# Nanobody variants against a TetR family regulator

The target is a TetR family transcriptional regulator from Actinomycetota.

Target sequence: MATSPTDRPLGPTRLPPPADPPTGAAVTSERLLQAAHELLHERGGGAVSVSDLCTRAGANVAMVKYCFGSKDGLYDALVERVVGSFQADLAQLDELALPPRATMERHVGGIARNFLRFPYLSSLLNERLRRADPETVARLSEAFALPTRAWHARLLESGAAAGAFRQVDPTFFFFSVIGICEFLFSARSWLEQTFDERLSGDLVERFVAHTTRMVLDGIGPERPDVLGSR

Starting nanobody, numbered sequentially rather than by an antibody scheme: QLQLVESGGGLVQAGGSMRLSCAASGSISGYAMGWHRQAPGKQRELVAAIADEDTYYDDSVKGRFTISRDNTKNTVYLQMNSLKVEDTAVYYCARVERKFGGPIYYWGQGTQVTVSS

Predicted complex (target, then binder):
Amino acid sequence: MATSPTDRPLGPTRLPPPADPPTGAAVTSERLLQAAHELLHERGGGAVSVSDLCTRAGANVAMVKYCFGSKDGLYDALVERVVGSFQADLAQLDELALPPRATMERHVGGIARNFLRFPYLSSLLNERLRRADPETVARLSEAFALPTRAWHARLLESGAAAGAFRQVDPTFFFFSVIGICEFLFSARSWLEQTFDERLSGDLVERFVAHTTRMVLDGIGPERPDVLGSR
Amino acid sequence: QLQLVESGGGLVQAGGSMRLSCAASGSISGYAMGWHRQAPGKQRELVAAIADEDTYYDDSVKGRFTISRDNTKNTVYLQMNSLKVEDTAVYYCARVERKFGGPIYYWGQGTQVTVSS
């Protein structure tokens, strides 16, 4: 990670590796996933054709059907890969054994940086959830929402017990922290076209500092009532 | 546990023909099936695939290789004609489960195909 990047444009990153490394030459399915990530990142979540995916991956259309069954199947696999890396990030935070406030500070920053890396994620998830069958909704919930909310609940409970946090509803926290961290990136056109701000490493660091302060102040201990009636 | 067993490999002269078979211990109906190959020092690459009624062939084998399946025997075949020295590789059968999390591959142990000049 660059320590002092000058005002460089942010480009697409490499897709996180699979949780279980592919055996042998499952290289074609990996190339298709990487191509989808790159194209969706480059186009800000705009439409990507199967033909564009295949050209980028050095594959033909039948390989999408072989590996994923459909473009939807490819996007579902991409979403699972991305949110799987978010779960790995949470496990690494647990290994650091930091106090609750420090853990939450790193978590909020991590959320914001994850949406920088994968700005298309909200669009893909929301579109799929609107039209997906119950089995797909359940798998998306198991892959991301349920374990993340459970992780939040444990951190909020331990922080409250330590006096670092007030009592906080983990369901509302899940939506609040994701929403506050995600919106800048999903609304990038407002940022760049209307407010004339370039999405850069410096802007991201200022945004992370801003949102981290808002979240930590919002969940911090309630101020005691002093002087007078109680 | 699903097992895939390839057979039919061996030594063949350039220009010759060979037929590979892949017997599955469980159903292959409804799954995508494929033949991959790995030459020494190279990555394993998809050679031919069959999904529902559609087939795929790598450009290097198109017109020379034919994939087919017999769902009642849980067997997939690769007919290889007009073999070239460049076709020398270990050939792997795969059953692909196309799931939400991406494909899950079930591999055979492979069968060696050697094409002599």

All structures and effects on binding described here are computed with a model, not measured.

Design 1. Tyr56Phe in CDR2 and Gly102Arg in CDR3 are together predicted to improve binding over the starting nanobody. Phe56 rests against the target's Asn60 and Met63 just as the tyrosine does, so this contact seems not to need the hydroxyl. Gly102 only grazes target Phe68 and Ala77, whereas the long, positively charged arginine reaches target Glu80 and forms a salt bridge, although the backbone of binder Gly101 loses its hydrogen bond to that glutamate. The new charge pair is a plausible source of the gain, but neither edit is tested alone. Both are carried forward in the running best.

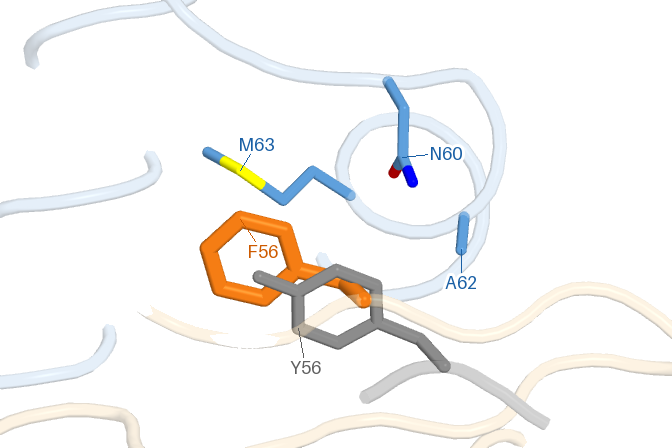
Tyr56Phe beside target Asn60, Ala62 and Met63, with the old side chain in gray, the new one in orange and the target's residues in blue. Each close-up shows one of several predicted models, with close polar atoms joined by dashes; some don't hold up in repeat predictions, and the text doesn't count them.

Design 2. Phe100Asp, in CDR3, is predicted to impair binding relative to the running best. The phenylalanine ring lies against the target's Asp76, Glu80, Arg139 and Leu140. Of these, the aspartate keeps only Arg139, to which it adds a backbone hydrogen bond, and it brings a negative charge close to target Glu135. Lost packing and charge repulsion probably both contribute, and Phe100 stays.

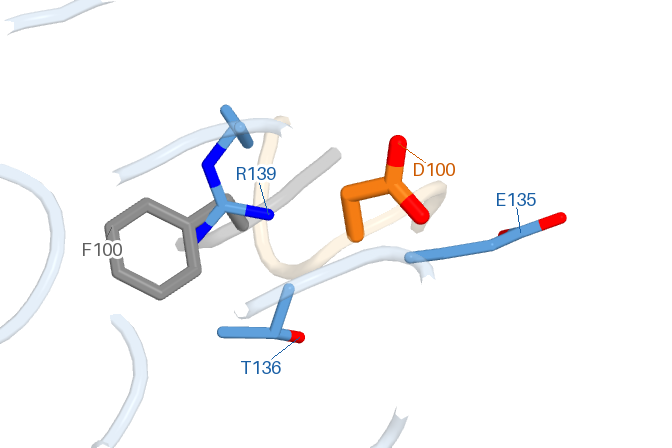
Phe100Asp with target Glu135, Thr136 and Arg139, the old binder overlaid on the new pose.

Design 3. The CDR3 edit Arg98Lys is predicted to be harmful. Arg98 forms hydrogen bonds to the target backbone at Tyr66 and the flanking Lys65 and Phe68, and it leans on Phe68 and Gly69. Lysine makes none of these bonds and merely brushes target Phe68, Ser70 and Gly73. Since the charge is unchanged, the site appears to depend on how the hydrogen-bonding groups are arranged: a terminal amine cannot span the backbone as a flat guanidinium group does. The edit is dropped.

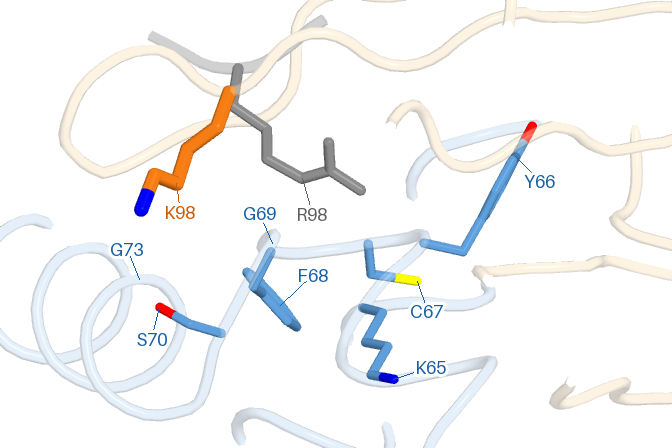
Arg98Lys alongside the target stretch from Lys65 to Ser70, with Gly73.

Design 4. Combining Phe100Arg with Pro103Leu in CDR3 is predicted to impair binding. Arg100 exchanges the ring's broad contacts for packing against target Glu135, while Leu103 touches target Phe68 as well as the proline's partner, Cys67. The binder shifts on the target, its Asp54 loses a salt bridge to Lys65, and its Arg98 loses hydrogen bonds to the backbone of Lys65 and Tyr66. These losses seem to outweigh the added leucine contact, though the blame cannot be divided between the edits. Neither is kept.

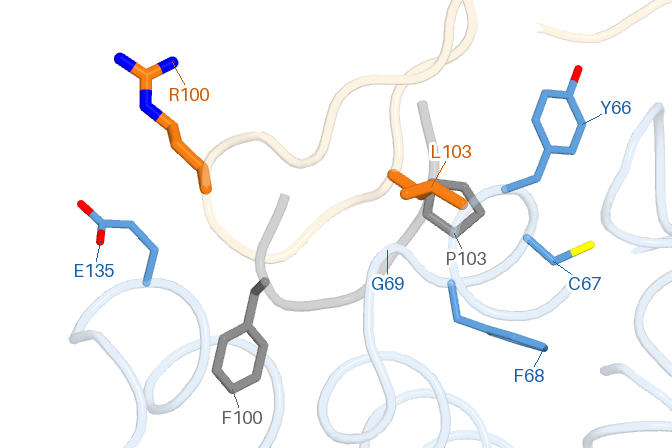
Phe100Arg and Pro103Leu with target Tyr66 to Gly69 and Glu135, the old binder superimposed on the new pose.

Design 5. Gly34Met, in CDR1, is predicted to be severely harmful. Gly34 lies just within reach of target Tyr66, whose ring is surrounded by binder residues including His36, Leu46, Ala49 and Val96. The methionine variant yields no reliable model of the complex, so its contacts cannot be described. A reasonable inference is that glycine leaves room for the target's ring and a long side chain takes that room away. The running best is unchanged.

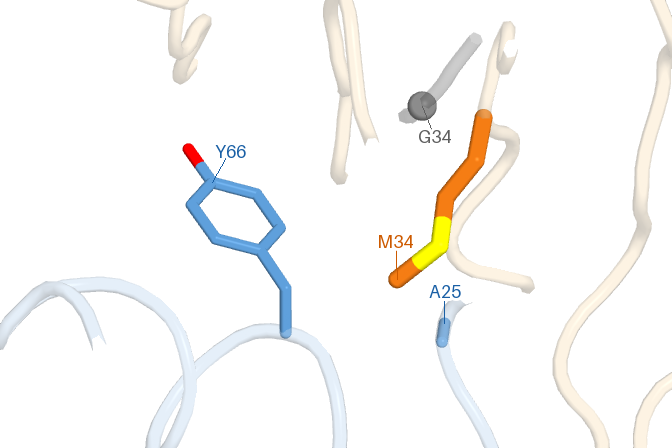
Gly34Met shown with target Ala25 and Tyr66.

Design 6. With Phe100Tyr and Pro103Thr, binding is predicted to be impaired. Tyr100 leaves the phenylalanine's packing partners to lie against target Glu135, with a backbone hydrogen bond to Arg139. Thr103 replaces the proline's packing against target Cys67 with a hydrogen bond to that residue's backbone. Meanwhile, binder Arg102 loses its salt bridge to Glu80, and binder Arg98 its bonds to the backbone of Lys65 and Tyr66. The new polar contacts apparently do not repay those given up, and the pair is set aside.

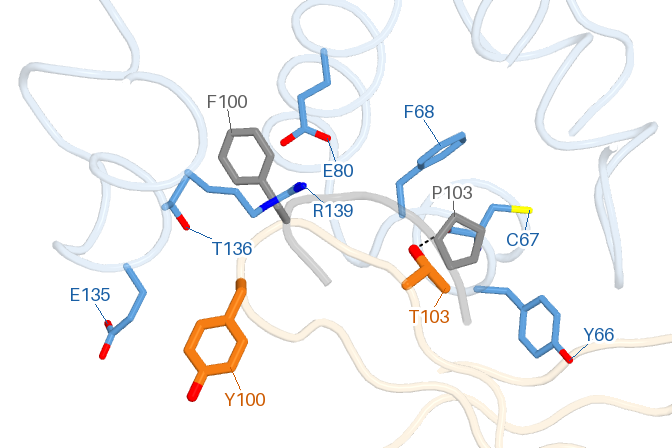
Phe100Tyr and Pro103Thr among target residues including Cys67, Glu80, Glu135 and Arg139.

Design 7. Ala32Pro in CDR1, paired with Phe56Trp in CDR2, is predicted to be helpful. Both positions keep their target partners, Tyr66 for residue 32 and Asn60 and Met63 for residue 56. Proline may stiffen its loop, and the larger indole may cover the methionine more fully. CDR3 also adjusts: Arg98 trades a bond to the backbone of target Lys65 for one to Cys67, and Phe100 moves from target Asp76 and Glu80 toward Glu135. The contacts do not establish which edit matters or why. Both enter the running best.

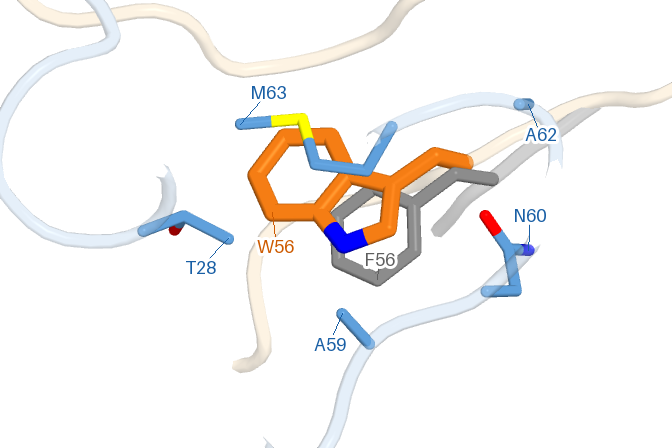
Phe56Trp with target Thr28, Ala59, Asn60, Ala62 and Met63.

Design 8. Arg98His is predicted to improve binding. In the running best, the arginine bonds to the target backbone at Cys67 and Phe68. The histidine is modelled within hydrogen-bonding reach of the backbone all along Lys65 to Gly69, and it adds Tyr66 to the packing against Phe68 and Gly69. Here a target helix gives way to a loop, an arrangement that tends to leave backbone groups without partners. An imidazole cannot make all these bonds at once, but its compact polar ring seems to fit this helix end better than arginine or lysine. His98 is carried forward.

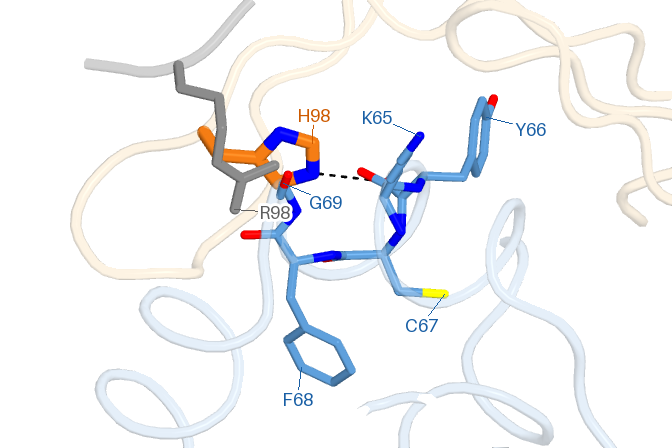
Arg98His next to target Lys65, Tyr66, Cys67, Phe68 and Gly69.

Design 9. The neighbouring edits Phe100Tyr and Gly101Asp are predicted to be harmful. With His98 in place, Phe100 sits among target Asp76, Glu80, Thr136, Arg139 and Leu140, whereas tyrosine packs against Asp133 and Glu135. Gly101 only skims the target. Asp101 presses on target Gly73 and gains a salt bridge to Arg128, but it also approaches the like charge of Asp76. Either the displaced ring or this repulsion could account for the result, and neither edit is retained.

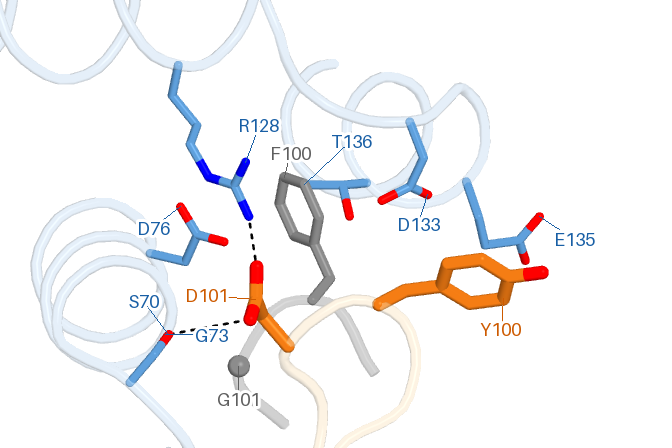
Phe100Tyr and Gly101Asp with target residues including Gly73, Asp76, Arg128, Asp133 and Glu135, the old binder overlaid on the new pose.

Design 10. His98Tyr together with Pro103Phe is predicted to impair binding greatly. Tyr98 gives up the histidine's whole set of backbone bonds for a hydrogen bond to target Asp76. Where the proline makes only glancing contact with target Cys67, Phe103 covers Cys67, Phe68 and Gly69, taking over part of the histidine's surface. Binder Arg102 also loses its salt bridge to Glu80. The two larger rings probably cannot be housed without disturbing the loop's polar contacts, and the running best stands.

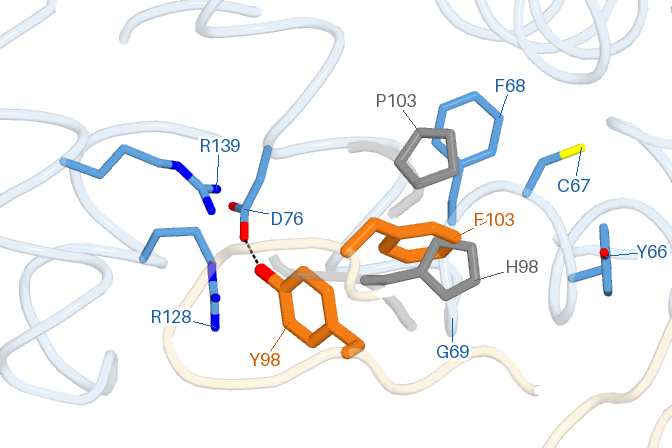
His98Tyr and Pro103Phe with target Tyr66 to Gly69, Asp76, Arg128 and Arg139.

Design 11. Gly34Arg and Phe100Trp are jointly predicted to be very harmful. The model cannot place this binder with confidence, so there are no new contacts to compare. As in design 5, a long side chain replaces the glycine beside target Tyr66, which suggests crowding there. Whether tryptophan alone could occupy the phenylalanine's site remains unknown. Both edits are discarded.

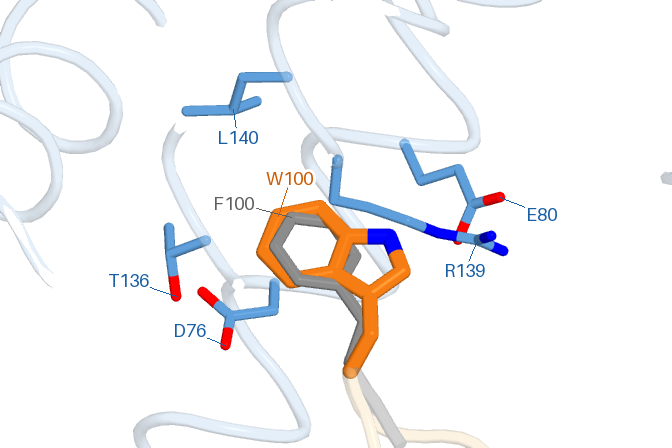
Phe100Trp shown with target Asp76, Glu80, Thr136, Arg139 and Leu140.

Design 12. His98Arg with Gly101Ala is predicted to impair binding. Returning to arginine narrows the bonds with the target backbone to Cys67 and Phe68 and removes this position's packing against Tyr66 and Gly69. Ala101 makes firmer contact than glycine, against target Asp76, Ala77 and Glu80. Design 8 isolates the preference for histidine, so the reversal is a likely cause, while the alanine's own effect is unresolved. His98 and Gly101 remain.

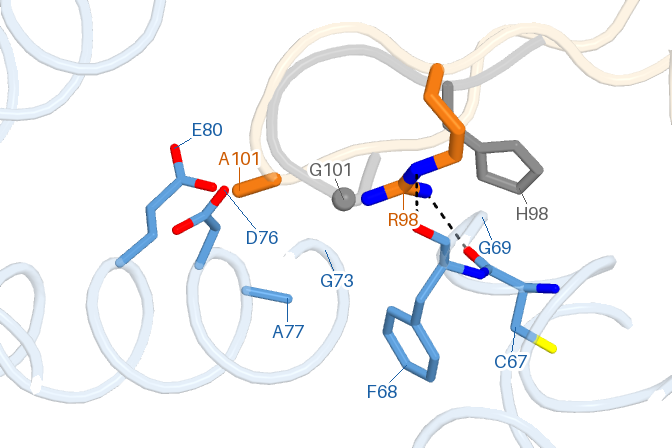
His98Arg and Gly101Ala beside target Cys67 to Gly69, Gly73, Asp76, Ala77 and Glu80.

Design 13. Val96Phe, in CDR3, is predicted to impair binding sharply. Valine touches only target Tyr66, and phenylalanine extends this to Ala26, Ser29 and Cys67. However, the binder shifts: its His36 loses the hydrogen bond to Tyr66, its Asp54 leaves Val61, and the backbone of its Thr55 no longer bonds to Asn60. New CDR3 contacts with target Ala77 and Glu80 do not compensate. The larger ring seems to act as a wedge, gaining contacts for itself at the expense of the wider interface, and Val96 is kept.

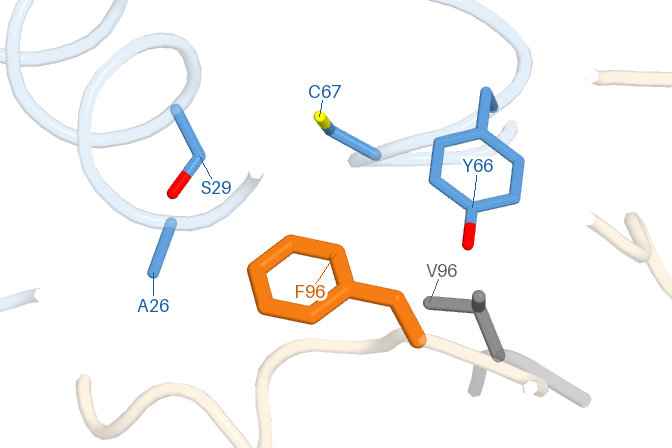
Val96Phe with target Ala26, Ser29, Tyr66 and Cys67, the old binder superimposed on the new pose.

Design 14. The pairing of Trp56Tyr in CDR2 and Tyr105Glu in CDR3 is predicted to be harmful. Tyr56 still meets target Asn60 and Met63, though with a smaller ring. Tyr105 lies against target Tyr66, but glutamate loses that contact and scarcely reaches Ala25. Removing an aromatic neighbour of Tyr66 is the more visible loss, although reduced coverage at position 56 may also count. The running best keeps Trp56 and Tyr105.

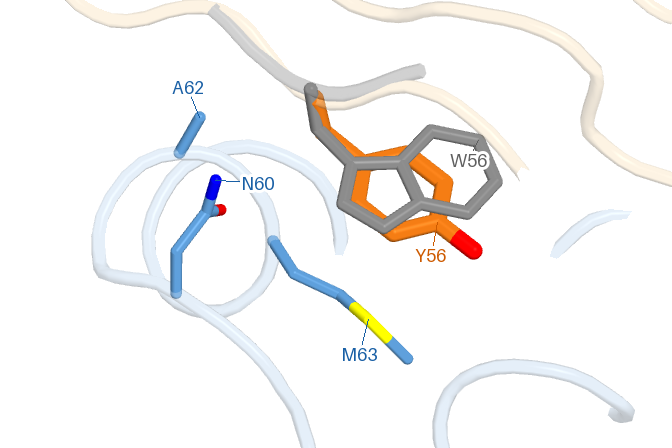
Trp56Tyr beside target Asn60, Ala62 and Met63.

Design 15. Ala51Ile in CDR2 and Gly101Ala in CDR3 are predicted to impair binding. Isoleucine contacts target Lys65 as alanine does, but that lysine loses its salbridge partner Asp52 on the binder and its backbone bond to binder His98. Ala101, like the glycine, hardly engages the target in this model. The branched side chain may disturb the polar contacts around Lys65, though its effect is not isolated. Neither edit is adopted.

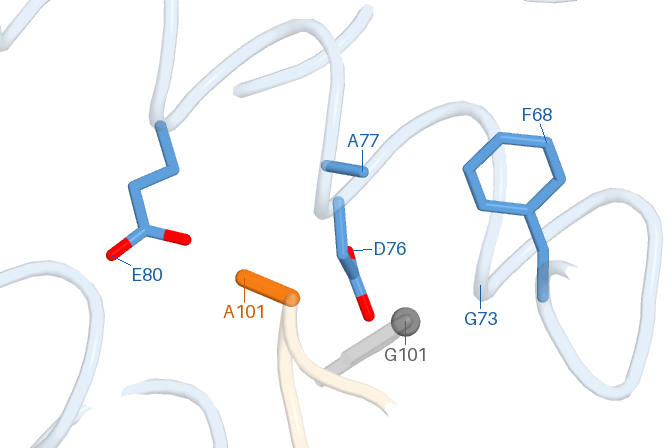
Gly101Ala with target Phe68, Gly73, Asp76, Ala77 and Glu80.

The best overall is design 8, which differs from the start by Ala32Pro, Tyr56Trp, Arg98His and Gly102Arg. It is predicted to bind far better than the starting nanobody, and its interface is modelled with moderate confidence.

Final sequence: QLQLVESGGGLVQAGGSMRLSCAASGSISGYPMGWHRQAPGKQRELVAAIADEDTWYDDSVKGRFTISRDNTKNTVYLQMNSLKVEDTAVYYCARVEHKFGRPIYYWGQGTQVTVSS

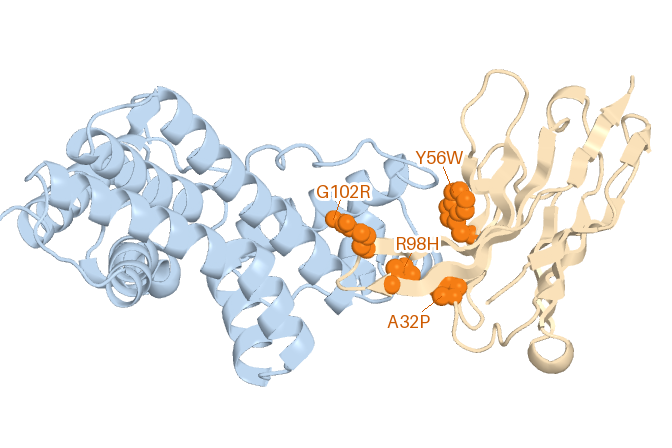
The whole final complex, with the target in pale blue, the binder in pale orange and the side chains that differ from the start as orange spheres.

The predictions favor a binder that encloses target Tyr66 without crowding it. Binder Pro32, Leu46, Ala49, Val96 and Tyr105 supply the packing, His36 supplies a hydrogen bond, and Gly34 appears to leave the necessary space. At binder position 98, which faces the target backbone from Lys65 to Gly69, histidine is preferred to arginine, and arginine to lysine.

Around this centre, the predictions favor phenylalanine at binder position 100, lying between target Asp76 and Glu80 on one side and Arg139 and Leu140 on the other. The best design also has a large aromatic at 56 against target Asn60 and Met63, an arginine at 102 paired with target Glu80, and a small residue at 51 beside the binder aspartates, Asp52 and Asp54, that hold target Lys65. The preferences at 32, 51, 56, 102 and 105 rest on paired edits, as does the case for keeping Gly101 and Pro103.

The changes most strongly disfavored are added bulk at binder positions 34 or 96 and large aromatic rings at 98 and 103 together. Also best avoided are acidic side chains at 100 or 101, near the target's own carboxylates, and edits that gain a local contact by displacing established hydrogen bonds and salt bridges.